User: The target is a MarR family transcriptional regulator from Anaerostipes: MYEDDGIYHLLLKINHKNFAIGFAYLKEAGLHPGQMPLITSLYKKEGVTQKEIADKLGIKPSTINVMIRRLEKKEFVIRKQDPEDQRRSLVYLTVHGRQIYEKISGAAVDIKDQVMNTFTEDEKEELFRLLTKFYEGLEKLVDLEMGTCKCKE

The starting minibinder has 91 residues: SKEAEKLIKEFRAASEALKKAVEKGDEKEMLKVLKKLYKILEKIDDNEEAAEALSEDFEELVELTLFIPADKNPSVLGMAQAVAYKAFLLM

Here is the predicted structure of the unmutated complex.
């Protein structure tokens, strides 16, 4: 017999381990997990403004500004004036930033495979189905929270 | 600025309190301090001077949250993850 609290606690423990592994690995490269969405976005499409990055990632402009300044100091990104609007700066990955991202992306795939290779294909399919069901249940709760503030109960 | 200096001082005091709570295994104090840290980080989110000054402090805080025992208190673990996420967005 299982308890629902045990399932939620297990999910928290899984997330904690994933974060710890990602943090330790990225730290060796001079990066942190919080910076990865920004770097990934630039790898796919660079030459964008800080506002465009903030809007795409759903992150406050002040947070993006701090993050870009730090990445610029580490020579992962550079900023160039927009030739069509000199009041705007466009953000690019450096050669160093691109090389590091490609190395990390390959390593992240390898780490995930090490965990998943302990599962049969049937187990992977069942796990995916069950986690999807759990995710969809959480999405319904988020929608209800947006319509009603439960924090006051 | 004075606002940034105040936020830096508050952050460092709360981080030290968390370190002491973790060393003692005091889960009730951990949760209290983690909630306080989350509020401070929200204010730092709007203060670039404070965020820049605390660059190394954010990394130390994230590392401290990784030492919180995973199997003890779901509320503490959940709040620690929330604090860690806020901090590494500012790193």
């Amino acid at each position: 017999m299982y308890e629902d609290d045990g399932i939620y606690h297990l999910l928290l423990k899984i997330n904690h381990k994933n974060f710890a592994i990602g943090f330790a690995y990225l730290k060796e490269a001079g990066l942190h997990p919080g910076q990865m969405p920004l770097i990934t976005s630039l790898y796919k499409k660079e030459g964008v403004t800080q506002k465009e990055i903030a809007d795409k990632l759903g992150i406050k402009p002040s947070t993006i500004n701090v993050m870009i300044r730090r990445l610029e100091k580490k020579e992962f990104v550079i900023r160039k004036q927009d030739p069509e609007d000199q009041r705007r700066s466009l953000v690019y990955l450096t050669v160093h930033g691109r090389q590091i991202y490609e190395k990390i992306s390959g390593a992240a795939v390898d780490i995930k495979d090490q965990v998943m290779n302990t599962f049969t294909e049937d187990e992977k399919e069942e796990l995916f189905r069950l986690l999807t069901k759990f995710y969809e249940g959480l999405e319904k709760l988020v929608d209800l929270e947006m319509g009603t503030c439960k924090c006051k109960e | 600025s004075k606002e940034a200096e105040k936020l830096i001082k508050e952050f460092r005091a709360a981080s030290e309190a968390l370190k002491k709570a973790v060393e003692k295994g005091d889960e009730k104090e951990m949760l209290k301090v983690l909630k306080k840290l989350y509020k401070i980080l929200e204010k730092i989110d709007d203060n670039e001077e404070a965020a820049e000054a605390l660059s190394e402090d954010f990394e130390e805080l994230v590392e401290l949250t990784l030492f919180i025992p995973a199997d003890k208190n779901p509320s503490v673990l959940g709040m620690a993850q929330a604090v860690a996420y806020k901090a590494f967005l500012l790193m």

Where do they meet?

Expert: On a mostly helical site. The binder's third and fourth helices cover the target's Phe19 and Phe23, while its acidic residues pair with the target's Lys27, Lys60 and Arg69. All structures and binding outcomes here are computational estimates, not measurements.

User: Taking the start as the working design, does K72S+Q81L reduce its affinity?

Expert: No, predicted affinity seems steady, so neither mutation is kept. Leu81 trades glutamine's hydrogen bonds with target Leu12 and Asn15 for packing against Asn15 and His16. Ser72 gains a backbone hydrogen bond to target His9 as binder Ala70 loses one, so the changes may cancel.

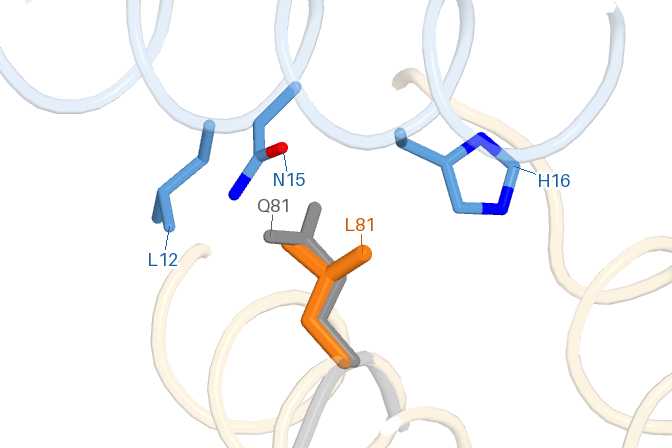
Q81L beside target Leu12, Asn15 and His16, with the old side chain gray, the new orange and target residues blue. Throughout, dashed lines are the polar contacts of just the one model drawn; only those that persist from model to model count as bonds in the text.

User: After L66S+M91Q, does the binder attach better?

Expert: No, it is predicted to attach less well. Leu66 lies against target Phe19, Ala20 and Phe23, and Met91 against target Phe23 and His32. Polar replacements may sacrifice that packing, though their placement is uncertain.

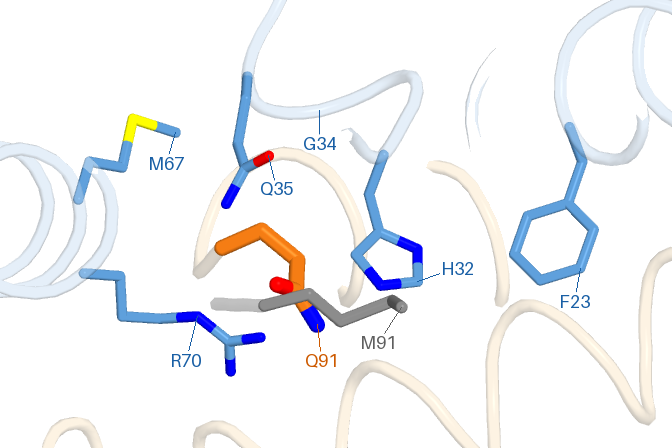
M91Q near target Phe23, His32 and Arg70.

User: Does V62A+L77K tend to improve or spoil binding?

Expert: It tends to spoil predicted binding. Val62 touches target Phe19 and Phe23, and Leu77 meets target Leu12, Lys13 and His16. Lost packing or added charge could be responsible, but there is no reliable structure to judge from.

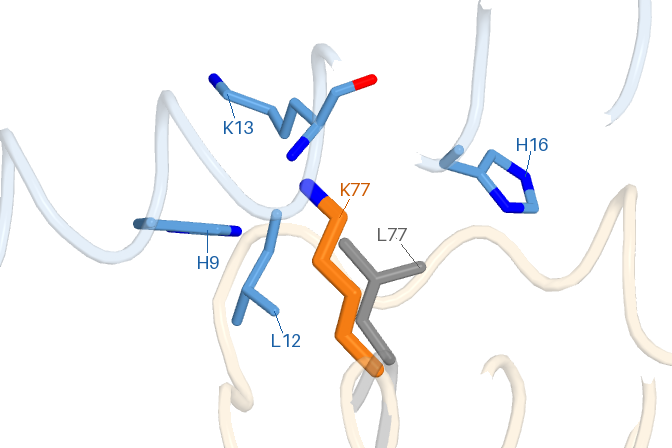
L77K overlaid on the earlier design's pose, near target Leu12, Lys13 and His16.

User: How does L77A compare with the working design?

Expert: It matches closely in predicted affinity and is not adopted. Leucine's packing around target Leu12 may be dispensable, although alanine's position is unresolved.

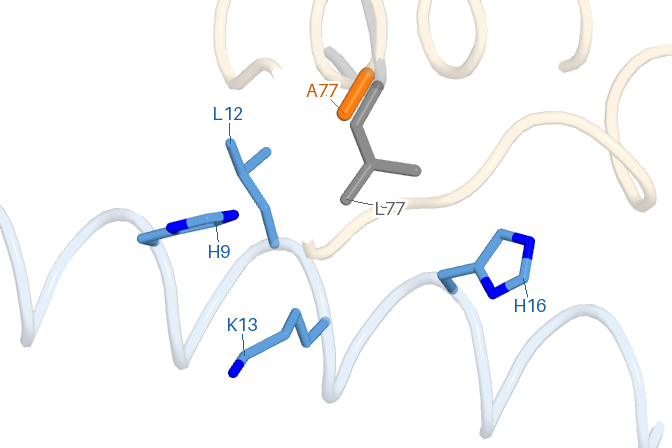
L77A near target Leu12, Lys13 and His16.

User: Assume L66Y is introduced. Is binding predicted to drop?

Expert: Yes, it is predicted to drop. Tyrosine cannot be placed reliably, but may be too bulky or polar for leucine's spot against target Phe19, Ala20 and Phe23.

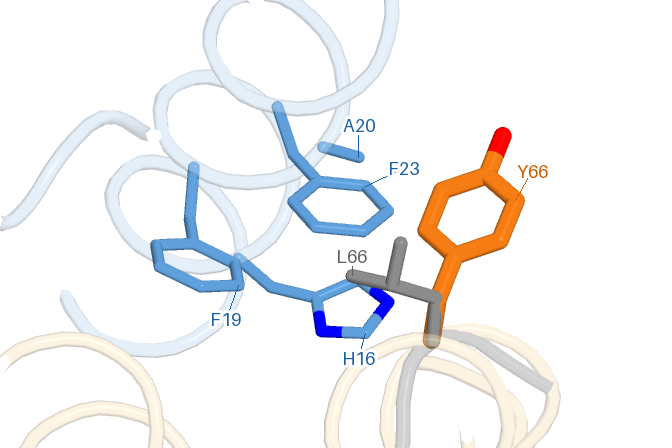
L66Y beside target Phe19, Ala20 and Phe23.

User: Is M91Q alone harmful or helpful to the complex?

Expert: Harmful, by prediction. Glutamine's contacts are uncertain, but the binder's last residue seems to need methionine's nonpolar surface against target Phe23 and His32.

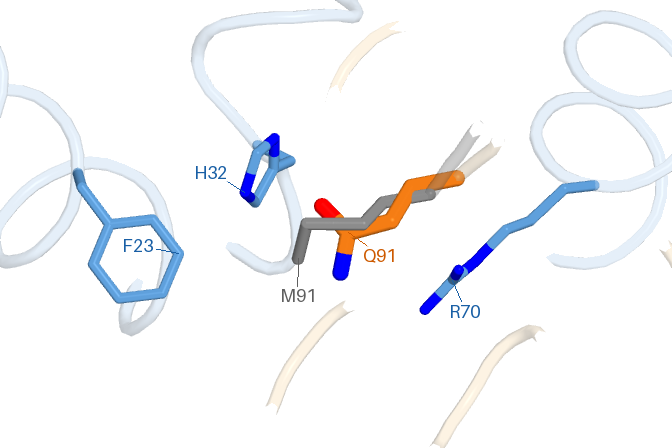
M91Q beside target Phe23, His32 and Arg70.

User: Does D46N reduce affinity?

Expert: No, computed affinity seems steady, and Asp46 stays. Its salt bridge to target Lys60 may contribute little, though where asparagine sits is unclear.

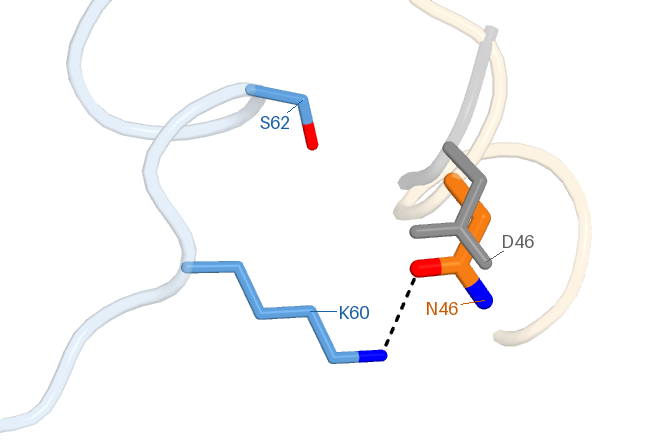
D46N near target Lys60 and Ser62.

User: After S55E, does the binder attach better?

Expert: Yes, it is predicted to attach better, and this becomes the working design. Ser55, in the third helix, only grazes target Arg70. The longer glutamate rests against it and forms salt bridges with target Arg70 and Lys74, which probably explains the gain.

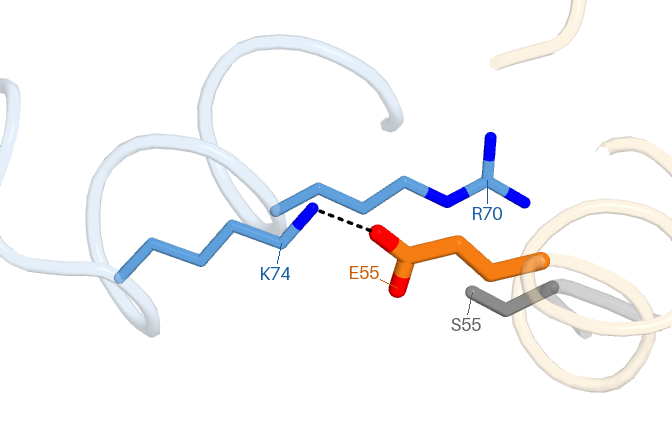
S55E beside target Arg70 and Lys74.

User: Does E48H improve or spoil binding?

Expert: It is expected to spoil it. His48 still touches target Val66, but lacks glutamate's hydrogen bond to target Asn65 and salt bridge to Arg69. This basic stretch appears to favor an acidic partner.

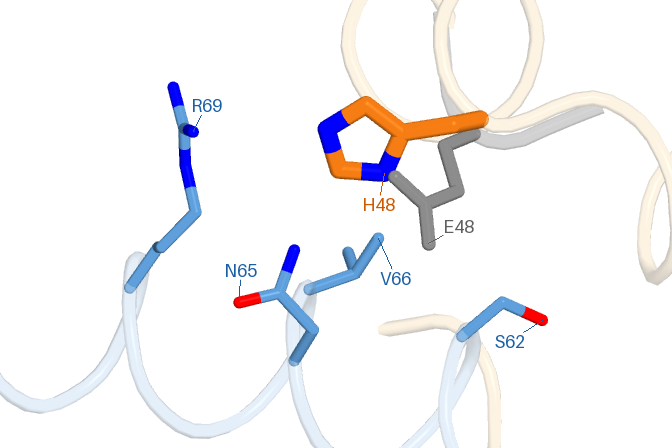
E48H near target Asn65, Val66 and Arg69.

User: How does A51L+E52P compare with the working design?

Expert: Predicted affinity is about equal, so neither is kept. Both new side chains reach target Val66, but the salt bridges from binder Glu52 to target Arg69 and binder Asp46 to target Lys60 disappear, perhaps offsetting that packing.

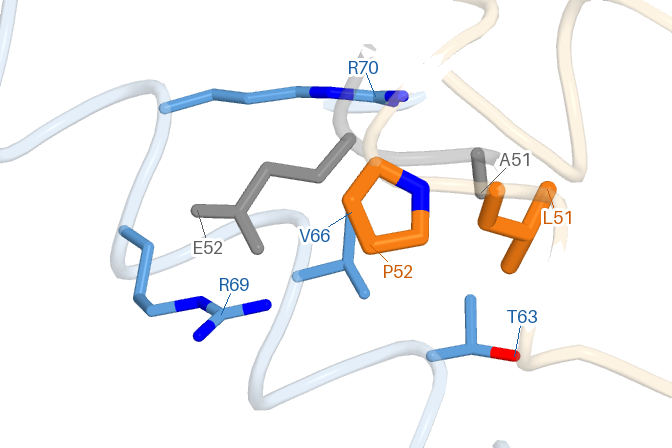
A51L+E52P near target Val66, Arg69 and Arg70.

User: With A51I+A70P, is binding predicted to drop?

Expert: No, it is predicted to rise, and both join S55E in the working design. Ile51 keeps the backbone hydrogen bond to target Arg70 and adds packing against Ser62, Thr63 and Val66. In the binder's loop, where Ala70 has no stable contact, proline meets target Lys13 and His16 and makes a backbone hydrogen bond to His9. Either mutation, or both, could supply the gain.

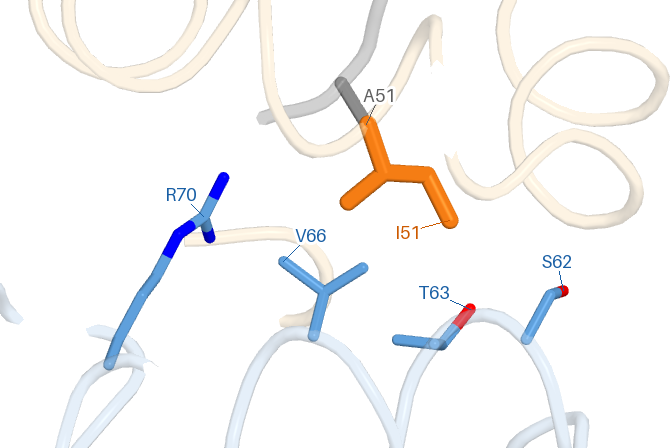
A51I beside target Ser62, Thr63, Val66 and Arg70.

User: Is I68Q+Q81R harmful or helpful?

Expert: Very harmful, the predictions say. Binder position 68 only brushes target His16 either way. Arg81 lies against target Asn15 and Phe19 without glutamine's hydrogen bonds, while binder Val62 and Ala84 lose contact with that ring. A bulky charge may disrupt this patch, although I68Q could contribute.

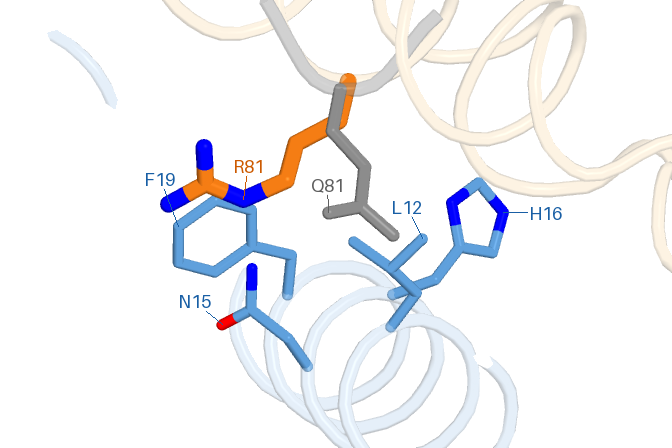
Q81R near target Leu12, Asn15, His16 and Phe19.

User: Does I51F reduce affinity?

Expert: Yes, modelled affinity decreases. Phe51 retains target Thr63 and Val66 but leans on Arg70 instead of Ser62, and binder Asp45 loses its backbone hydrogen bond to that serine. The ring may fit less neatly than isoleucine.

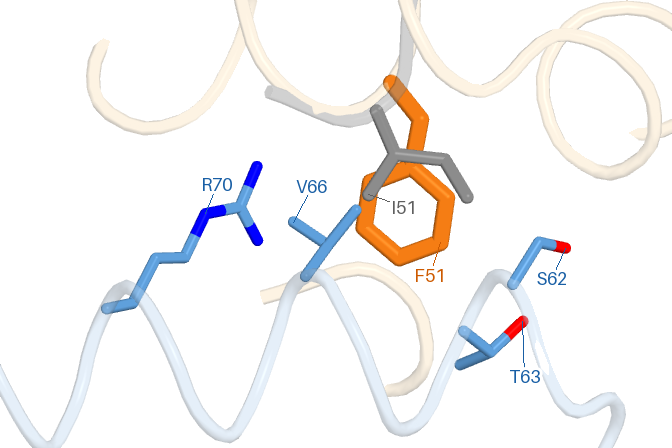
I51F beside target Ser62, Thr63, Val66 and Arg70.

User: After L66S alone, does the binder attach better?

Expert: No, it is expected to attach less well. Serine gives up leucine's packing against target Phe19, Ala20 and Phe23 and scarcely reaches the target, suggesting that this hydrophobic patch needs covering.

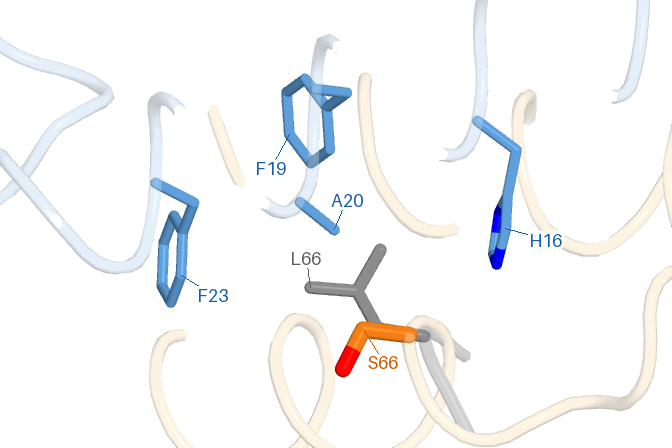
L66S near target His16, Phe19, Ala20 and Phe23.

User: Does D45E+E63D improve or spoil binding?

Expert: Neither, by prediction, so the working design stands. Glu45 keeps contact with target Lys60 and adds a salt bridge there. Asp63 leaves target Phe23 but still pairs with Lys27. Charge may matter more than length here.

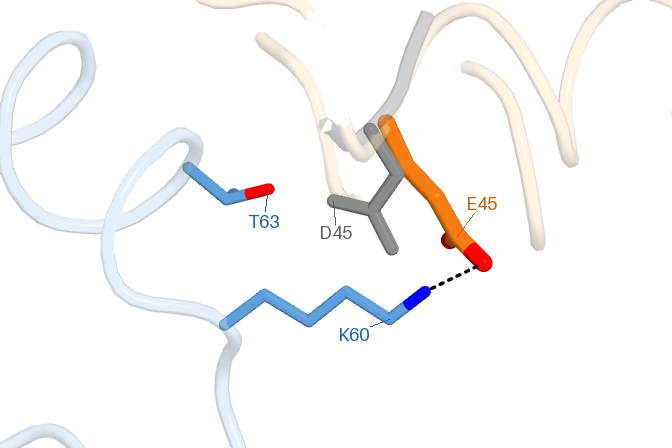
D45E beside target Lys60 and Thr63.

User: How does D45E+Q81M compare with the working design?

Expert: It matches closely in computed affinity and is not carried forward. Glu45 stays against target Lys60 but loses some hydrogen bonding to Ser62 and Thr63. Met81 replaces glutamine's hydrogen bonds with packing against target His16 and Phe19, which may compensate.

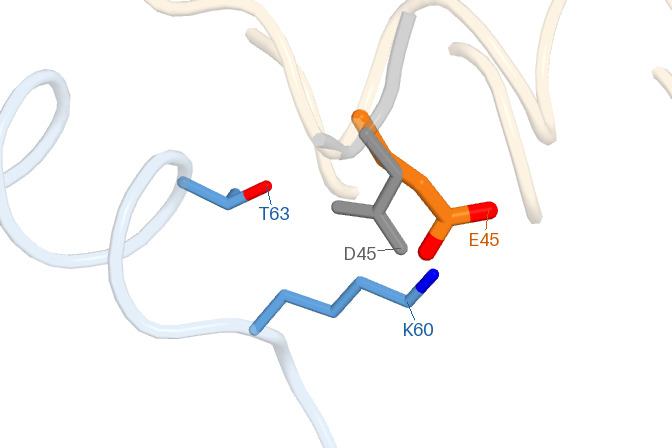
D45E near target Lys60 and Thr63.

User: Assume E59S+F88S is introduced. Is binding predicted to drop?

Expert: No, it is predicted to rise, and both are kept. Ser59 loses the salt bridge to target Lys27 and hydrogen bond to His32. Ser88 exchanges packing against target Phe19, Pro33, Gly34 and Pro37 for a hydrogen bond to the Gly34 backbone, and binder Leu89 settles against that glycine. With so much lost, the contacts do not readily explain the gain, and neither mutation can be credited alone.

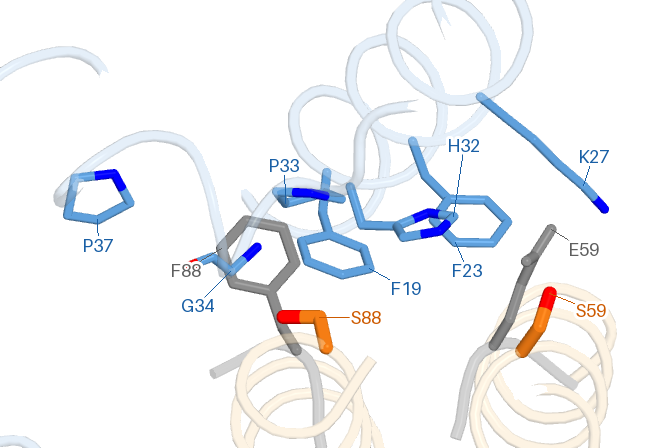
E59S+F88S near target Phe19, Lys27, His32 and Gly34.

User: Which design is best overall?

Expert: The one carrying A51I+S55E+E59S+A70P+F88S, predicted to bind far better than the start: SKEAEKLIKEFRAASEALKKAVEKGDEKEMLKVLKKLYKILEKIDDNEEAIEALEEDFSELVELTLFIPPDKNPSVLGMAQAVAYKASLLM

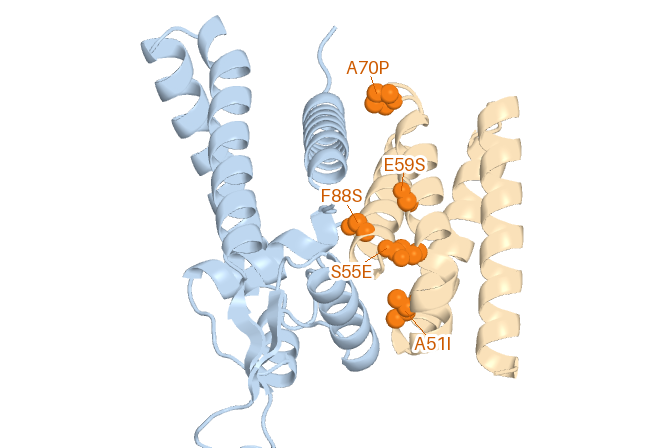
The final complex, with the target pale blue, the binder pale orange and side chains that differ from the start as orange spheres.

User: What does this target want from a binder?

Expert: The predictions favor nonpolar cover around target Phe19 and Phe23, supplied by binder Leu66 and Met91 alongside Val62. They also favor glutamates at binder positions 48 and 55, facing target Arg69 and Arg70. Binder Ile51 against target Val66 and binder Pro70 against target Lys13 are favored as a pair, as are the binder's serines at 59 and 88. Binder Gln81 hydrogen-bonds to target Leu12 and Asn15, though leucine and methionine seem tolerated there.

On the binder, the predictions argue against serine or tyrosine at 66, glutamine at 91, histidine at 48, phenylalanine at 51, the V62A+L77K pair and, most strongly, I68Q+Q81R.